Engineer: Which surface does this antibody Fv cover on its target, a thioredoxin-like fold domain-containing protein from Candidatus Pelagibacteraceae?

The target sequence is MKTILLLFLLNNKTIAIELNSHTIGRENSAISIEIFSSFTCPYCAKLHLNILPDLIKKYTDTGRAKITLKDFPLDLAALNASKIEKCIPVKNKLKFHDTIYLQQSEWASGSSIEEINQKLKKISSDLGISNEIFNSCLNDPKNEEFVLQTRIEAQKKFNINATPTIVINNKNITEIIQSLLFLNI

The starting binder is VH: EVQLVQSGAEVKEPGSSVKVSCKASGGTLDEYYTSWVRQAPGQGLEWMGVIIPFFDDENYAQKFQGRVTITADESTTTVYMELSSLRSDDTALYYCARRSMFGTRGGPPGSAFEPWGQGTLVTVSS VL: AIRMTQSPSSLSASVGDRVTITCRASQSIFLFLNWYQQKPGKAPKVLIYGASNLASGVPSRFSGSGSGTDFTLTISRLQPEDFATYYCQQIFFYSGSFGGGTKVEIK

Analyst: It covers several loops and their neighbouring helices. Every verdict on binding here is computed rather than measured, as is every structure. Numbering is sequential along each chain, with no antibody scheme. The heavy chain lies over the target's L74, L76, L148 and R151, while the light chain meets its P42, Y43, L74 and A162.

Engineer: In the first trial, do heavy-chain G103S and light-chain Y94I make the binder less effective?

Analyst: No, it is predicted to be more effective, and becomes the incumbent, our best so far. Light-chain Y94 rests against the target's L74 and hydrogen-bonds to R151. Isoleucine gives up that bond but keeps L74 and adds N161, which heavy-chain N59 now meets too. Heavy-chain position 103 only grazes the target either way. The smaller isoleucine may let the loops settle closer, but neither replacement can be credited alone.

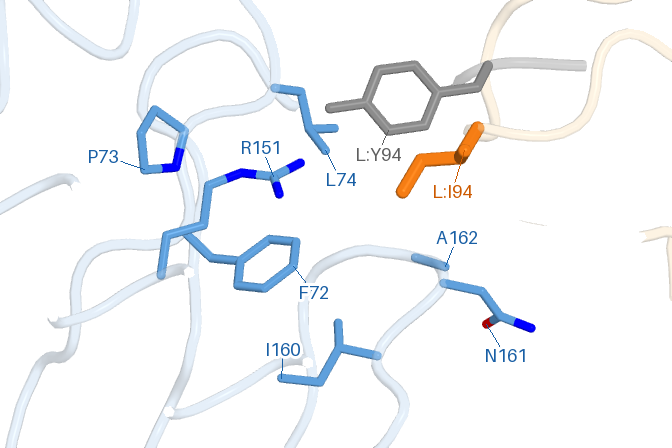
Light-chain Y94I near the target's L74, R151 and N161, with the old side chain gray, the new one orange and target residues blue. Dashes in these pictures mark polar contacts in a single prediction; the text goes by what most predictions agree on, which may be fewer bonds.

Engineer: Does heavy-chain E31Y push affinity up or down?

Analyst: Up, by prediction, so it joins the incumbent. The glutamate has no lasting contact, whereas tyrosine lies against the target's L76. An aromatic ring plausibly suits that leucine better than a charge does.

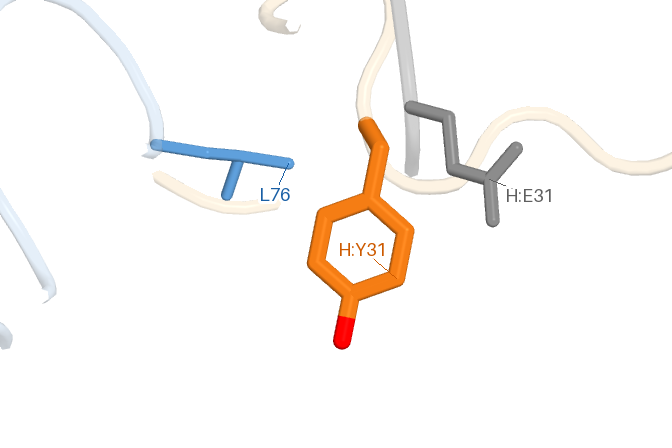
Heavy-chain E31Y beside the target's L76.

Engineer: Would heavy-chain F55Q with P108M make the binder better?

Analyst: Probably not; it looks far worse, and the incumbent stays. Heavy-chain F55 nestles among the target's P73, L74, D75, L148 and R151, while P108 has no stable partner. The variant cannot be placed reliably, so its contacts are unknown. Polar glutamine may be a poor substitute for that ring, though losing the proline could also matter.

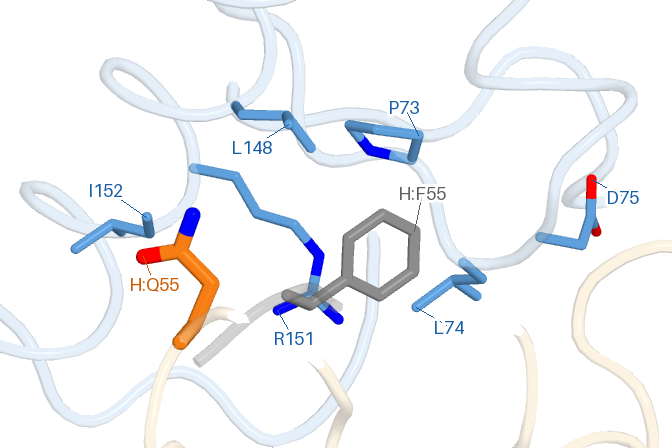
Heavy-chain F55Q overlaid on the earlier pose, near the target's P73, L74, L148 and R151.

Engineer: Can you tell me whether heavy-chain G106P improves affinity?

Analyst: No, predicted affinity drops sharply, so glycine stays. It has no consistent target contact, and the variant's placement is uncertain, so contacts don't explain this. Proline may forbid a backbone shape that the third heavy-chain binding loop needs.

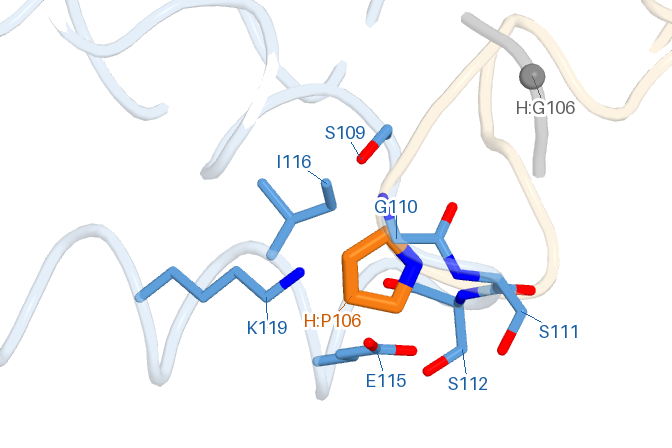
Heavy-chain G106P overlaid on the earlier pose, near the target's S109, G110 and S111.

Engineer: Does heavy-chain Y33L leave the binder less effective?

Analyst: Yes, far less in the prediction, and it is dropped. Tyrosine hydrogen-bonds to the backbone of the target's L74. Leucine's side chain cannot do that and finds no lasting contact, and heavy-chain N59 also loses the target's N161. That suggests the tyrosine helps seat the wider interface.

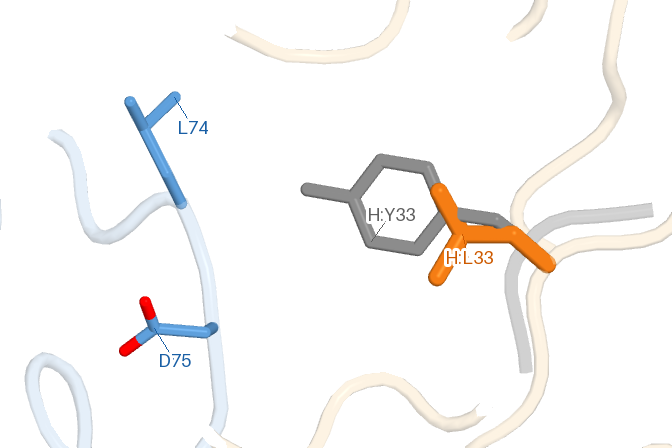
Heavy-chain Y33L beside the target's L74 and D75.

Engineer: Which way does affinity move with heavy-chain D57T and light-chain S28H?

Analyst: Steeply down, as modelled, so neither is kept. Heavy-chain D57 forms a salt bridge with the target's R151 and touches Q155, while light-chain S28 only brushes Y43. The variant has no dependable pose. Neutral threonine cannot supply the salt bridge, a likely cost, but the bulkier histidine may contribute.

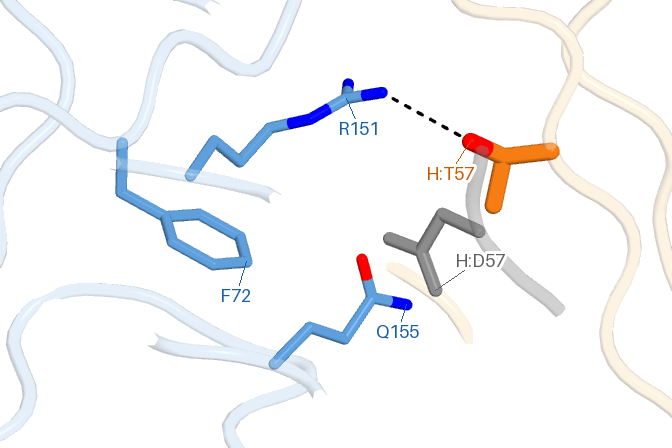
Heavy-chain D57T near the target's F72, R151 and Q155.

Engineer: Would light-chain Q27K and I94Q give a better binder?

Analyst: Probably not; it looks much worse, and the incumbent stands. Light-chain Q27 skims the target's Y43, and I94 sits against its L74 and N161. The new contacts cannot be trusted. I suspect that a polar amide serves the leucine poorly, though this trial doesn't separate that from the added charge.

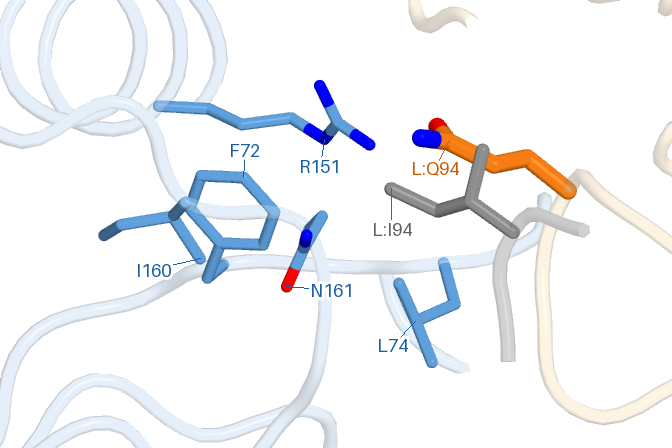
Light-chain I94Q overlaid on the earlier pose, near the target's L74 and N161.

Engineer: Does affinity improve with heavy-chain Y33M and M101D?

Analyst: No, computed affinity falls a long way, and both are discarded. Heavy-chain M101 lies against the target's L76, and their backbones share a hydrogen bond. No clear pose emerges for the variant. Aspartate would put a charge beside that leucine, while methionine at heavy-chain 33 lacks the hydroxyl for bonding to the target's L74. Either could hurt.

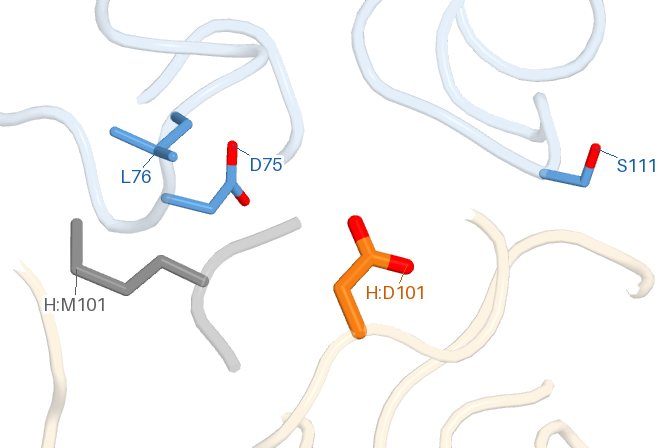
Heavy-chain M101D overlaid on the earlier pose, near the target's D75 and L76.

Engineer: Do heavy-chain F55V and G107A render the binder less effective?

Analyst: Yes, predicted binding is weaker, so the incumbent holds. The binder takes a different pose, in which valine meets the target's L148 and Q149, without the phenylalanine's contacts at P73, L74, D75 and R151. Heavy-chain position 107 has no stable contact before or after. Valine may be too small for this site, although alanine could also alter its own loop.

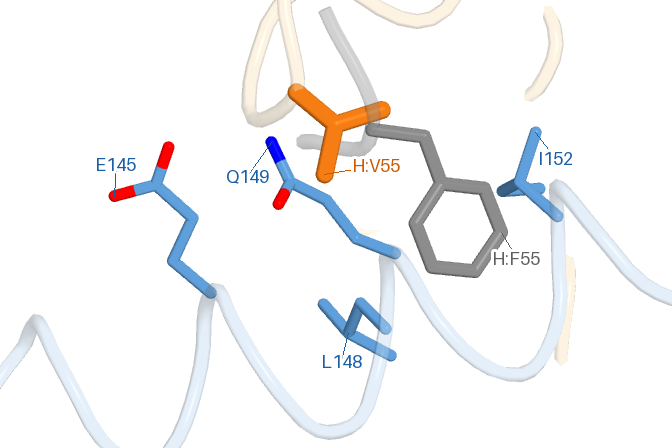
Heavy-chain F55V, with the old binder overlaid on the new pose, near the target's L148 and Q149.

Engineer: Do heavy-chain Y33W and P109L send affinity up or down?

Analyst: Far down, in the prediction, and neither carries forward. Tryptophan only grazes the target's L74, losing tyrosine's bond to its backbone. The new leucine reaches L74, where proline had no lasting contact, but heavy-chain F54 loses the target's L148. A larger ring seems no substitute for tyrosine, though the proline replacement may share the blame.

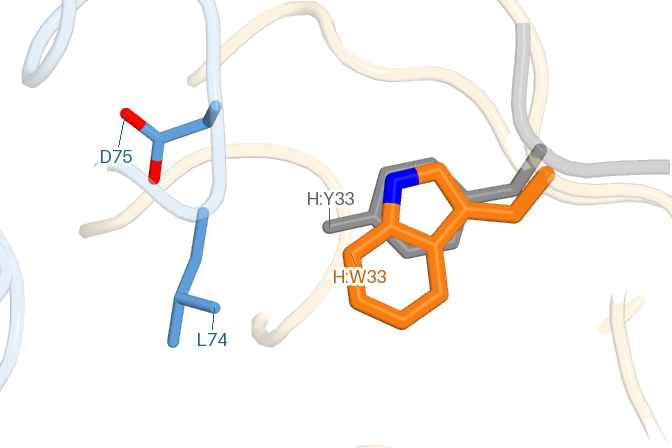
Heavy-chain Y33W beside the target's L74 and D75.

Engineer: Would the binder be better with heavy-chain S103V and T104R?

Analyst: Probably not; it looks far worse, so both are set aside. Serine has no stable contact in the incumbent, and valine just brushes the target's A77 and G110. Arginine loses threonine's faint touch on S109 and G110. Elsewhere, heavy-chain F102 comes off the target's I113 and light-chain I94 off L74, hinting that the added bulk or charge disturbs the fit more widely.

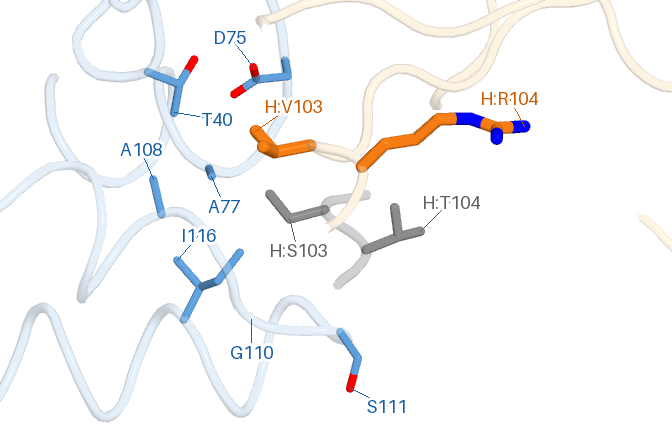
Heavy-chain S103V and T104R near the target's A77, G110 and I116.

Engineer: Can you say whether light-chain Q27M and F93I improve affinity?

Analyst: No, predicted affinity is about steady, and the incumbent remains. Methionine rests on the target's Y43, which glutamine hardly reaches, and isoleucine meets A162 as phenylalanine does. The pair seems tolerated, but the extra contact brings no evident net gain.

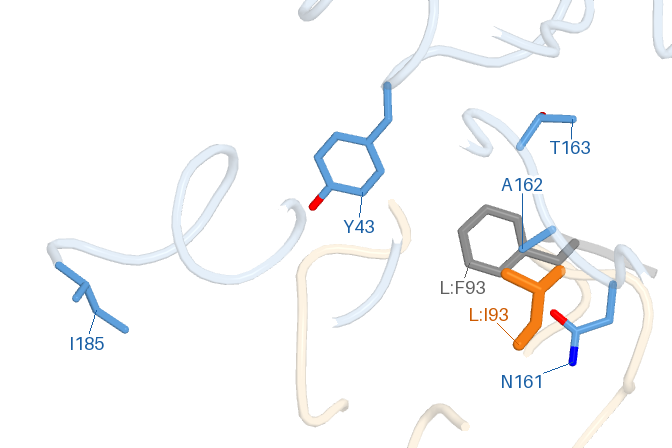
Light-chain F93I near the target's Y43, A162 and T163.

Engineer: Is the binder less effective with light-chain F93L and I94N?

Analyst: Yes, it is expected to be far less effective, and neither stays. The original pair covers the target's A162, L74 and N161; the variant's position is unresolved. This is another poor result with a polar amide at light-chain 94, which points to a need for nonpolar contact there, though both trials include a second replacement.

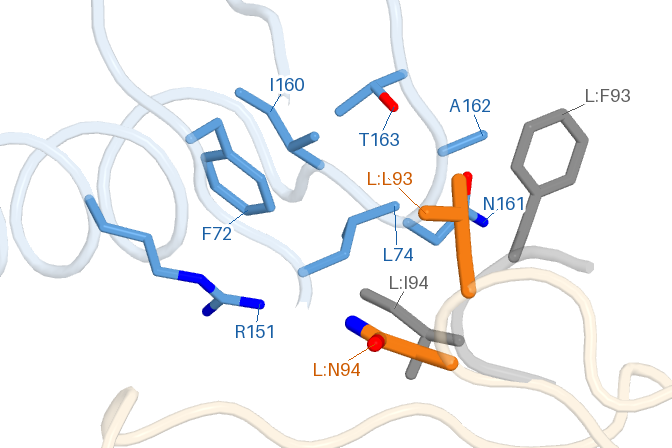
Light-chain F93L and I94N overlaid on the earlier pose, near the target's L74, N161 and A162.

Engineer: In your view, do heavy-chain D57E and light-chain F30W raise or lower affinity?

Analyst: They lower modelled affinity greatly, leaving the incumbent in place. Heavy-chain D57 pairs with the target's R151, and light-chain F30 fits against P42, Y43 and K46. There is no trustworthy pose to compare. Both replacements keep their chemical character but add size, so one or both sites may have little spare room.

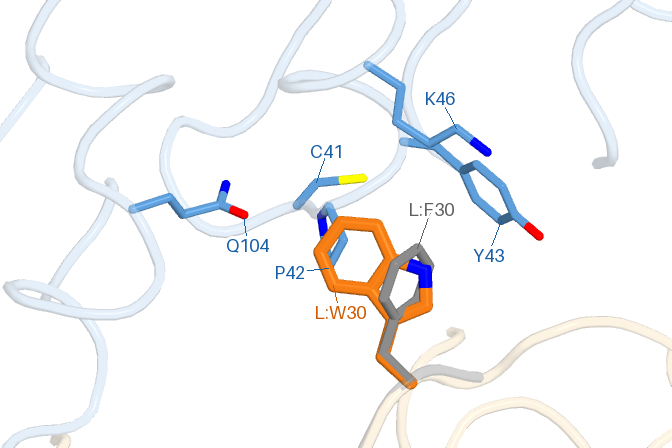
Light-chain F30W overlaid on the earlier pose, near the target's P42, Y43 and K46.

Engineer: Would heavy-chain F102L and light-chain F92L make it better?

Analyst: Probably, yes; it looks far better and becomes the incumbent. Heavy-chain L102 keeps the target's L76 but gives up I113, and light-chain L92 keeps Y43 but gives up P42. The gains lie elsewhere: heavy-chain N59 hydrogen-bonds to the backbone of the target's I160, and light-chain F93 adds C41 and T163. Smaller hydrophobic side chains may let their neighbours sit closer, though I can't divide the credit.

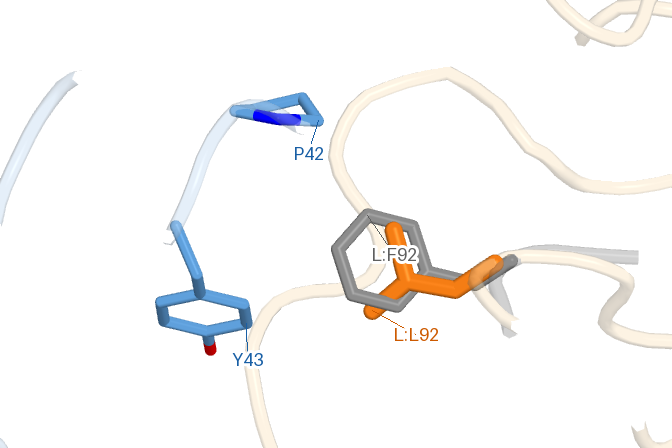
Light-chain F92L beside the target's P42 and Y43.

Engineer: Does heavy-chain Y31M improve affinity?

Analyst: No, computed affinity is roughly unchanged, so tyrosine stays. In this incumbent, heavy-chain Y31 no longer has a lasting contact. Methionine reaches the target's L76, and heavy-chain P109 gains D75, yet these additions bring no clear benefit.

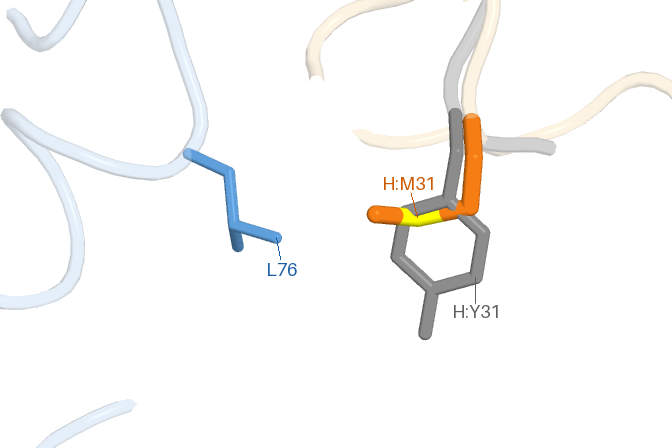
Heavy-chain Y31M beside the target's L76.

Engineer: Which design is best overall?

Analyst: The one carrying heavy-chain E31Y, F102L and G103S with light-chain F92L and Y94I. It is predicted to bind far better than the start, and its interface is modelled with confidence.

Its sequence is VH: EVQLVQSGAEVKEPGSSVKVSCKASGGTLDYYYTSWVRQAPGQGLEWMGVIIPFFDDENYAQKFQGRVTITADESTTTVYMELSSLRSDDTALYYCARRSMLSTRGGPPGSAFEPWGQGTLVTVSS VL: AIRMTQSPSSLSASVGDRVTITCRASQSIFLFLNWYQQKPGKAPKVLIYGASNLASGVPSRFSGSGSGTDFTLTISRLQPEDFATYYCQQILFISGSFGGGTKVEIK

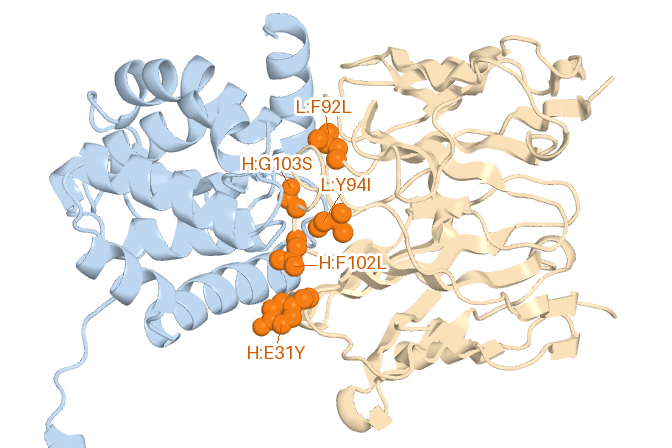
The whole final complex, with the target pale blue, the binder pale orange and side chains that differ from the start as orange spheres.

Engineer: What does this target want from a binder?

Analyst: The predictions favor well-fitted hydrophobic side chains around a few polar anchors. On the heavy chain, that means tyrosine at 33 for the target's L74 backbone, phenylalanine at 55 among P73, L74 and L148, aspartate at 57 for R151, and asparagine at 59 for the I160 backbone. Nonpolar heavy-chain M101 and L102 cover the target around D75 and L76. On the light chain, they favor F30 and L92 against the target's Y43, a hydrophobic residue at 93 for A162, and isoleucine at 94 for L74 and N161. Heavy-chain 31 accepts tyrosine or methionine.

They argue most directly against leucine at heavy-chain 33 and proline at heavy-chain 106. Less certainly, since the replacements come in pairs, they discourage polar residues at heavy-chain 55 and 101 or light-chain 94, shrinking heavy-chain 55, altering heavy-chain 57, and adding bulk at light-chain 30 or heavy-chain 103 and 104. Fit appears to matter more than size, as the paired leucines at heavy-chain 102 and light-chain 92 suggest.